Substitutions in a nanobody designed against acyl carrier protein

The target was acyl carrier protein from Enterobacterales: MYLSSLAHRVMLIAAEHNVQAGQVLPERAFDLFLTEEGAGDALMELYLDGLLEEVPHEVDILTKKGFEYIQRHCAVLEV

The starting nanobody, numbered sequentially along its chain, was: QVQLQESGGGLVQPGGSLRLSCAASGFPISDYMTSWVRQAPGEGREWVSTIRGGSGDTYYADSVKGRFTIARDNVKNTLYLLMDSLKSDDTAVYYCARPITSEGGGYYWGQGTQVTVSS

All structures and effects described here were predicted computationally, and none was tested by experiment.

The first variant, with the binder substitutions Arg52Tyr, Gly104Val and Gly106Met, ranked lower than the starting sequence. It removed a positive charge from CDR2 and added hydrophobic bulk to CDR3. Neither sequence could be placed reliably on the target, so no contact explained the difference.

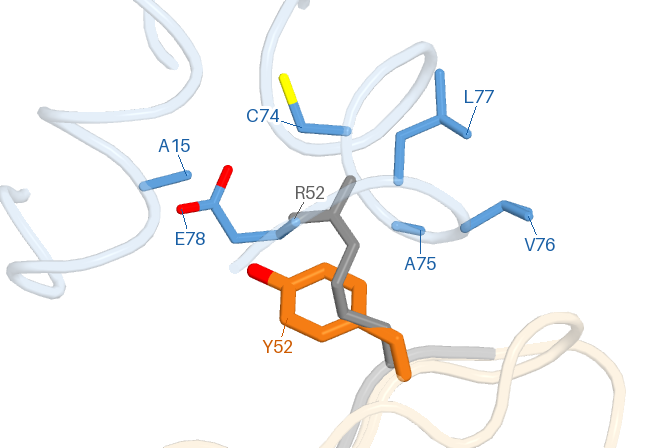
Arg52Tyr is shown with target Ala15 and Cys74 to Glu78, with the old side chain gray, the new one orange and target residues blue. Throughout, dashed lines are the polar contacts of just the one model drawn; a bond that most other predictions lack is treated as absent in the text.

Met33Tyr, Tyr59Trp and Gly105Thr, also made in the starting sequence, reduced predicted binding. Larger aromatic side chains in CDR1 and CDR2, together with a branched residue in CDR3, left the binding mode unresolved.

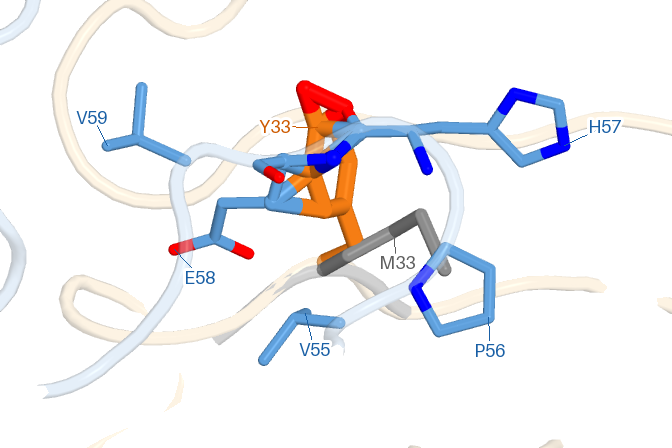
Met33Tyr is shown with target Val55 to Val59.

A variant carrying Asp31Ile, Tyr32Arg and Tyr59Asn was predicted to bind worse. CDR1 became more positive and two aromatic rings were lost, but the modelled complex was too uncertain to show which change mattered.

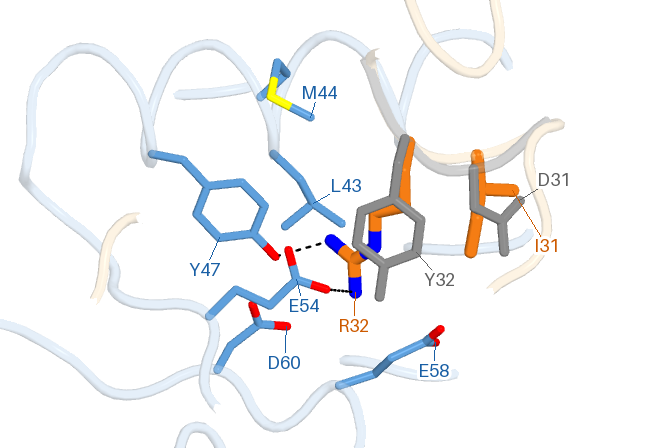
Tyr32Arg and Asp31Ile appear with target Tyr47, Glu54, Glu58 and Asp60.

With Arg52Asn, Gly54Lys and Gly106Leu, the modelled interaction became weaker. Shifting a positive charge along CDR2 while enlarging a CDR3 residue gave no dependable arrangement to interpret.

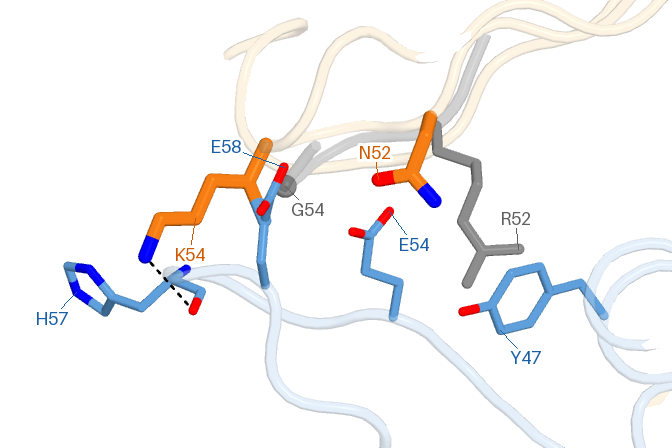
Arg52Asn and Gly54Lys appear with target Tyr47, Glu54, His57 and Glu58.

Asp31Leu, Glu103Asp and Tyr107Leu were together predicted to be harmful. One acidic side chain was removed, another was shortened and an aromatic one became aliphatic, with the binder's orientation still in doubt.

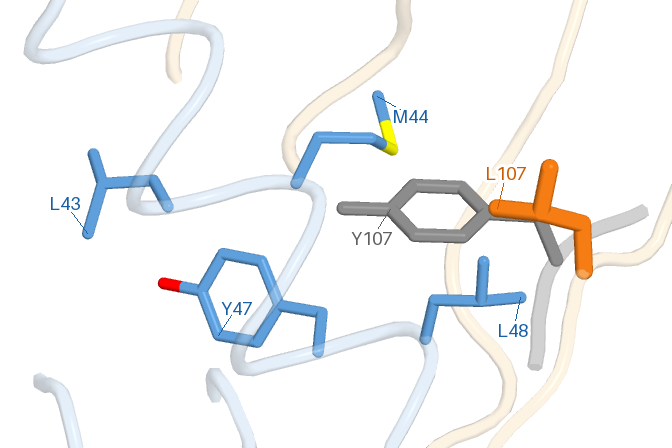
Tyr107Leu is shown with target Leu43, Met44, Tyr47 and Leu48.

Ser35Met alone ranked lower than the starting sequence. A small polar side chain became long and hydrophobic, but there were no trustworthy contacts to account for the cost.

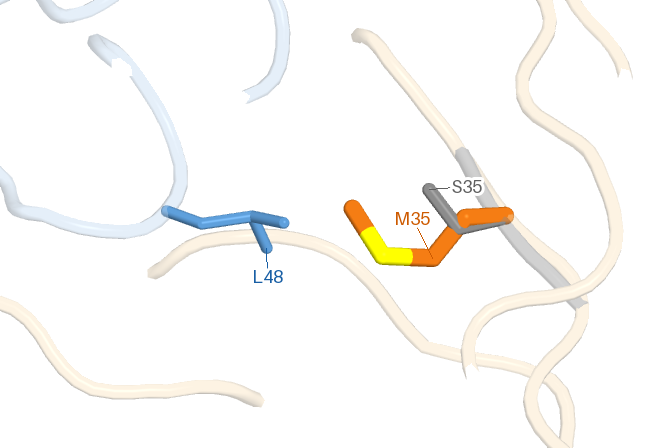
Ser35Met is shown with target Leu48.

Combining Arg52Met, Pro99Tyr and Tyr107Gln reduced predicted binding. The variant gave up a charge and the backbone constraint of proline, and again had no well-defined position on the target.

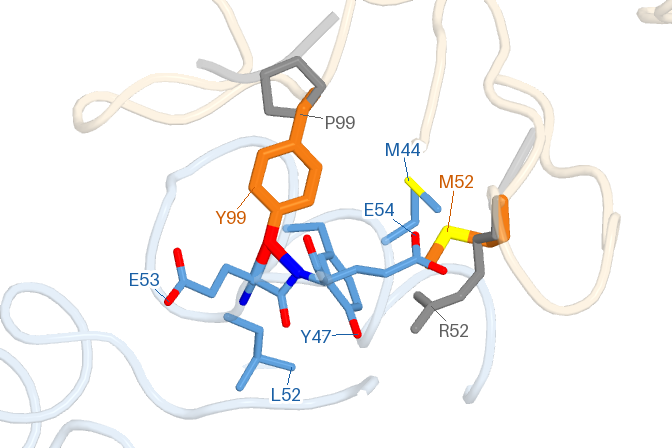
Arg52Met and Pro99Tyr appear with target Met44, Tyr47 and Glu54.

The single substitution Gly105Arg was predicted to be harmful, and the starting sequence remained the parent sequence. Extra positive charge might seem suited to an acidic target, but at this position it did not settle the binding mode.

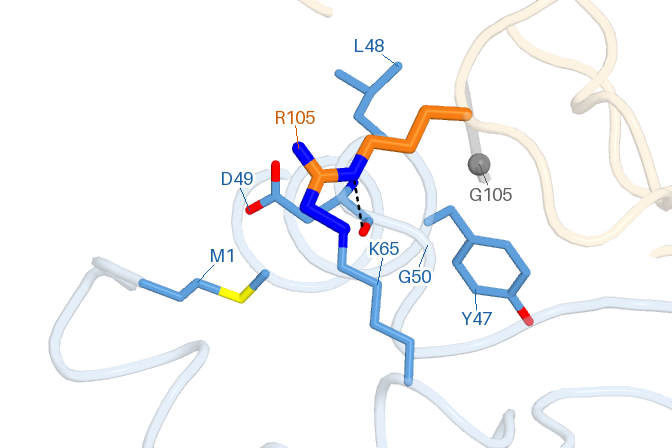
Gly105Arg is shown with target Tyr47, Leu48, Asp49 and Lys65.

With Gly54Asn, Ser102Gly and Gly104Glu, predicted binding was greatly improved, and this variant became the parent sequence. A well-defined complex now emerged. Binder Asn54 lay against target Val59, the backbone of binder Gly102 hydrogen-bonded to target Glu53, and binder Glu104 only grazed target Leu48 and Gly50. Moving a glycine within CDR3 may have let the loop adopt a shape that fitted the target, although no substitution could be credited separately.

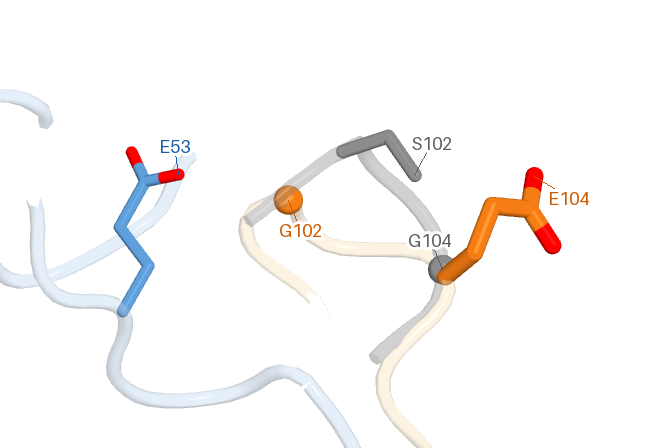
Gly104Glu and Ser102Gly appear with target Glu53.

A variant with Ser35Phe, Arg52Phe and Tyr107Asn ranked far lower than the new parent sequence. In the parent, binder Ser35 touched target Met44, and binder Arg52 formed a salt bridge with target Asp60. Binder Tyr107 rested on target Met44, Tyr47 and Leu48 and hydrogen-bonded to the Met44 backbone. The variant could not be placed reliably, plausibly because phenylalanine cannot pair with an acid and asparagine covers a hydrophobic surface poorly.

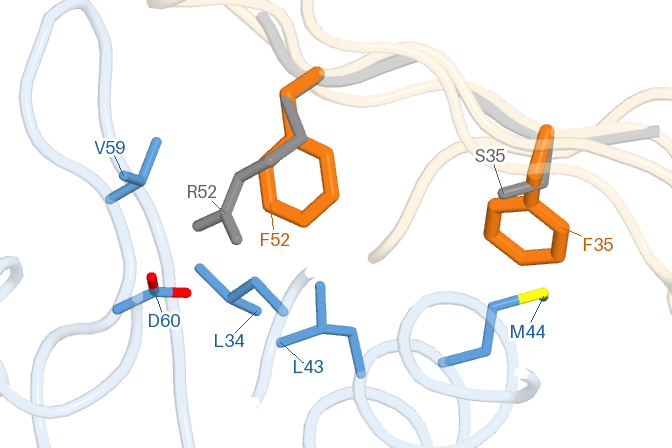
Arg52Phe and Ser35Phe appear with target Leu34, Met44, Val59 and Asp60.

Tyr32Arg, Met33Val and Ser35Lys made the modelled interaction much weaker. Binder Tyr32 had leaned on target Glu54, while binder Met33 had contacted target Tyr47 and bonded through its backbone to Glu54. No clear binding mode survived. A charged lysine beside the target's hydrophobic Met44 was one possible cause, and loss of the tyrosine ring another.

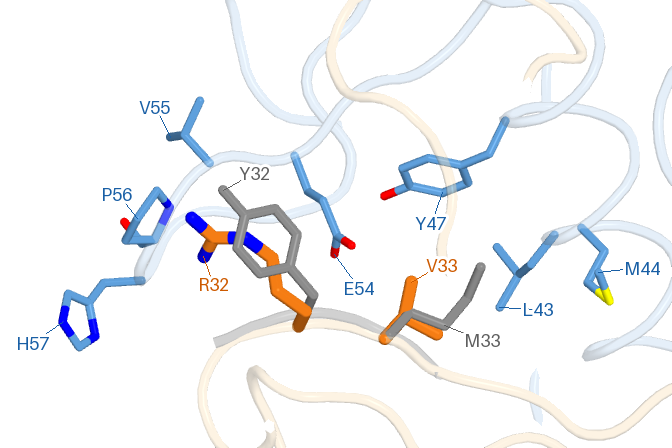
Tyr32Arg and Met33Val appear with target Met44, Tyr47, Glu54 and Pro56.

Thr50Asn, Pro99Ala and Gly102Lys were predicted to be very harmful. Binder Thr50 had only brushed target Met44, whereas Pro99 had sat against target Tyr47 and Gly102 had bonded to target Glu53. The complex became uncertain, perhaps because replacing both a rigid proline and a flexible glycine altered the shape of CDR3.

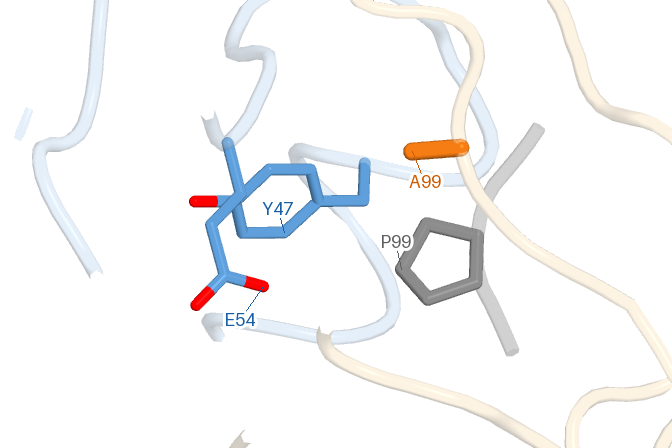
Pro99Ala is shown with target Tyr47 and Glu54.

The variant carrying Asp31Leu, Asn54Leu and Tyr107Val was predicted to bind far worse. Binder Asp31 had met target Pro56, Asn54 had met target Val59, and Tyr107 had spanned target Met44, Tyr47 and Leu48. Valine was probably too short to cover that patch, but without a credible model of the variant's complex, the leucines could not be ruled out as causes.

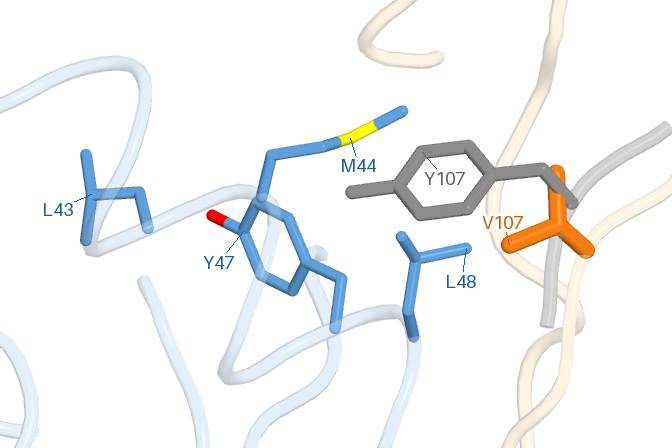
Tyr107Val is shown with target Leu43, Met44, Tyr47 and Leu48.

Ser30Gly, Thr50His and Asp57Ser strengthened the modelled interaction and were carried forward. Binder Gly30 lightly touched target His57, where serine had made no lasting contact. Binder position 50 exchanged a marginal contact with target Met44 for one with Leu43, and binder position 57 had no stable partner before or after.

The larger changes lay elsewhere. Binder Asp31 now packed against target His57 and hydrogen-bonded to it, including backbone to backbone. Meanwhile, target Met44 lost its contact with binder Ser35 and its backbone hydrogen bond with binder Tyr107. Glycine may have freed the neighbouring Asp31 to approach the target loop, although Ser30Gly was never tried alone.

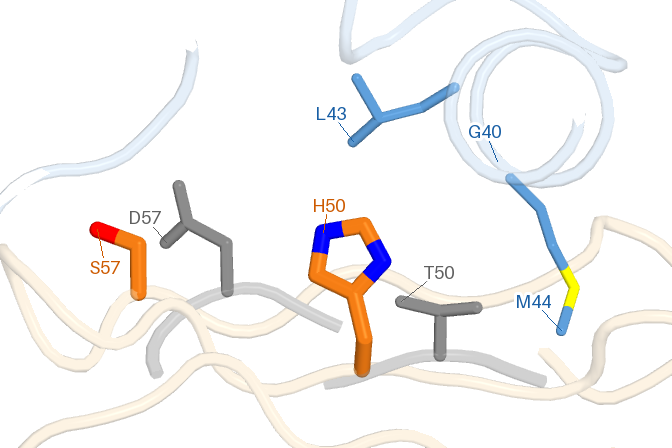
Thr50His and Asp57Ser appear with target Gly40, Leu43 and Met44.

After Gly53Ala, Ile100Arg and Glu103Asp, predicted binding was sharply reduced. Binder Asp103 still lay against target Thr63 and Lys65 but lacked glutamate's hydrogen bond to the Lys65 backbone, consistent with its shorter reach. Binder Pro99 also lost contact with target Glu54. Binder position 53 remained peripheral, grazing target Glu54 and Val59 instead of His57 and Val59, and neither residue at position 100 engaged the target consistently. These modest changes only partly explained so large a fall.

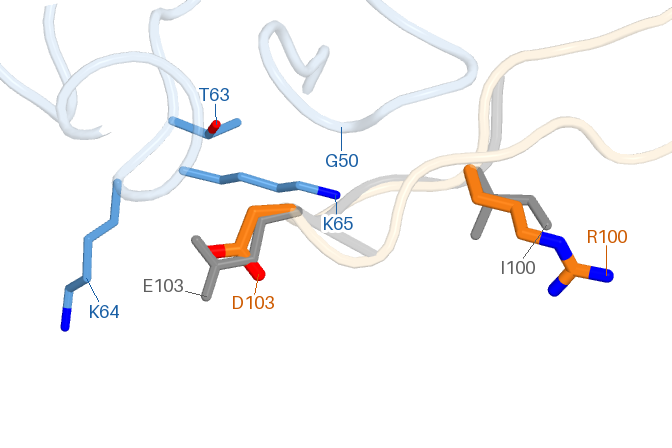
Glu103Asp and Ile100Arg appear with target Gly50, Thr63, Lys64 and Lys65.

Met33Ser alone was predicted to be helpful and entered the parent sequence. Methionine had packed against target Leu43 and Tyr47. Serine gave up that packing, kept the backbone hydrogen bond to target Glu54 and bonded to the same residue through its hydroxyl, while binder Tyr32 gained contact with target Val55. A small hydrogen-bonding side chain thus appeared to suit this site better than a long hydrophobic one, possibly by letting CDR1 sit closer to the target loop.

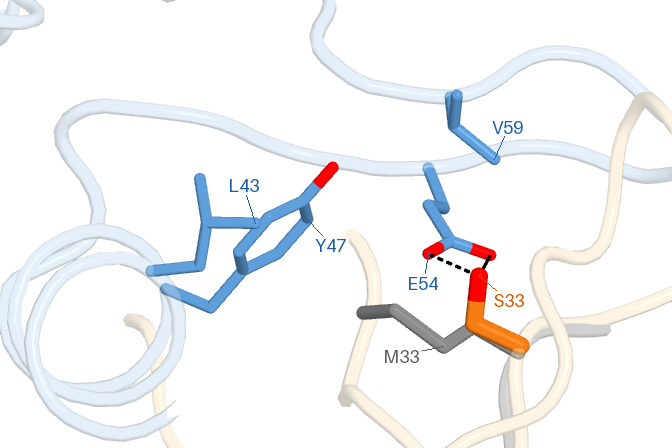
Met33Ser is shown with target Leu43, Tyr47, Glu54 and Val59.

A variant with Arg52Lys, Tyr59Trp and Tyr107Lys ranked far lower and had no reliable placement. Binder Arg52 had lain against target Leu34 and Val59 while pairing with Asp60, and binder Tyr59 had contacted target Leu34 and Thr35. Lysine kept the charge at position 52 but not arginine's reach or flat guanidinium group, and tryptophan may have crowded its site. Tyr107Lys also put a charge where a ring had covered target Met44, Tyr47 and Leu48. Any of these could have contributed.

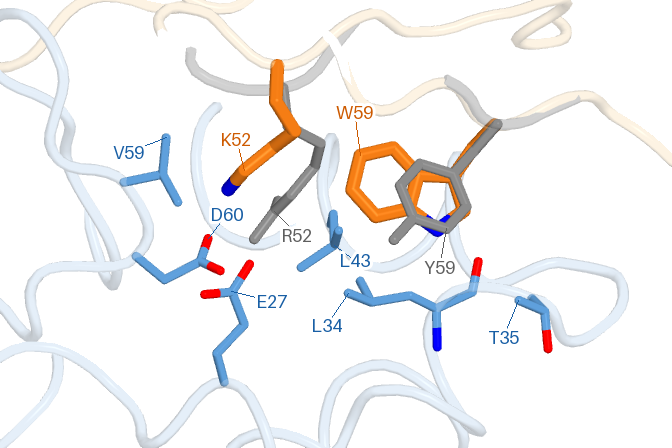
Arg52Lys and Tyr59Trp appear with target Leu34, Thr35, Val59 and Asp60.

The best design combined Ser30Gly, Met33Ser, Thr50His, Gly54Asn, Asp57Ser, Ser102Gly and Gly104Glu. It ranked far higher than the starting nanobody and had a confidently modelled interface. Its sequence was: QVQLQESGGGLVQPGGSLRLSCAASGFPIGDYSTSWVRQAPGEGREWVSHIRGNSGSTYYADSVKGRFTIARDNVKNTLYLLMDSLKSDDTAVYYCARPITGEEGGYYWGQGTQVTVSS

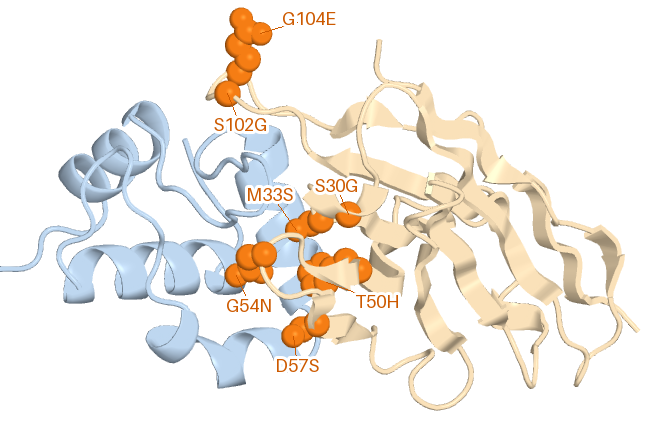
The final complex is shown with the target pale blue, the binder pale orange and the substituted side chains as orange spheres.

Overall, the predictions favored hydrophobic cover for the target helix bearing Met44, Tyr47 and Leu48, supplied by binder Tyr107 and Pro99 and by framework Val37, Trp47 and Trp109. Binder Gly106 added backbone hydrogen bonding to that helix. Along the target loop from Glu53 to His57, they favored hydrogen bonds from binder Asp31, Ser33, Thr101 and Gly102, with Tyr32 packed alongside. The preference for a small polar side chain at position 33 was the only gain isolated by a single substitution.

In CDR2, the favored design kept arginine at 52 for target Asp60 and tyrosine at 59 for target Leu34 and Thr35, and used asparagine at 54 to contact target Val59 and hydrogen-bond to Glu27. In CDR3, glutamate at 103 reached the backbone of target Lys65. The predictions disfavored variants that replaced binder Arg52, removed the ring at 107, shortened Glu103, enlarged Ser35, or exchanged Pro99 and Gly102, although most of that evidence came from substitutions made in combination.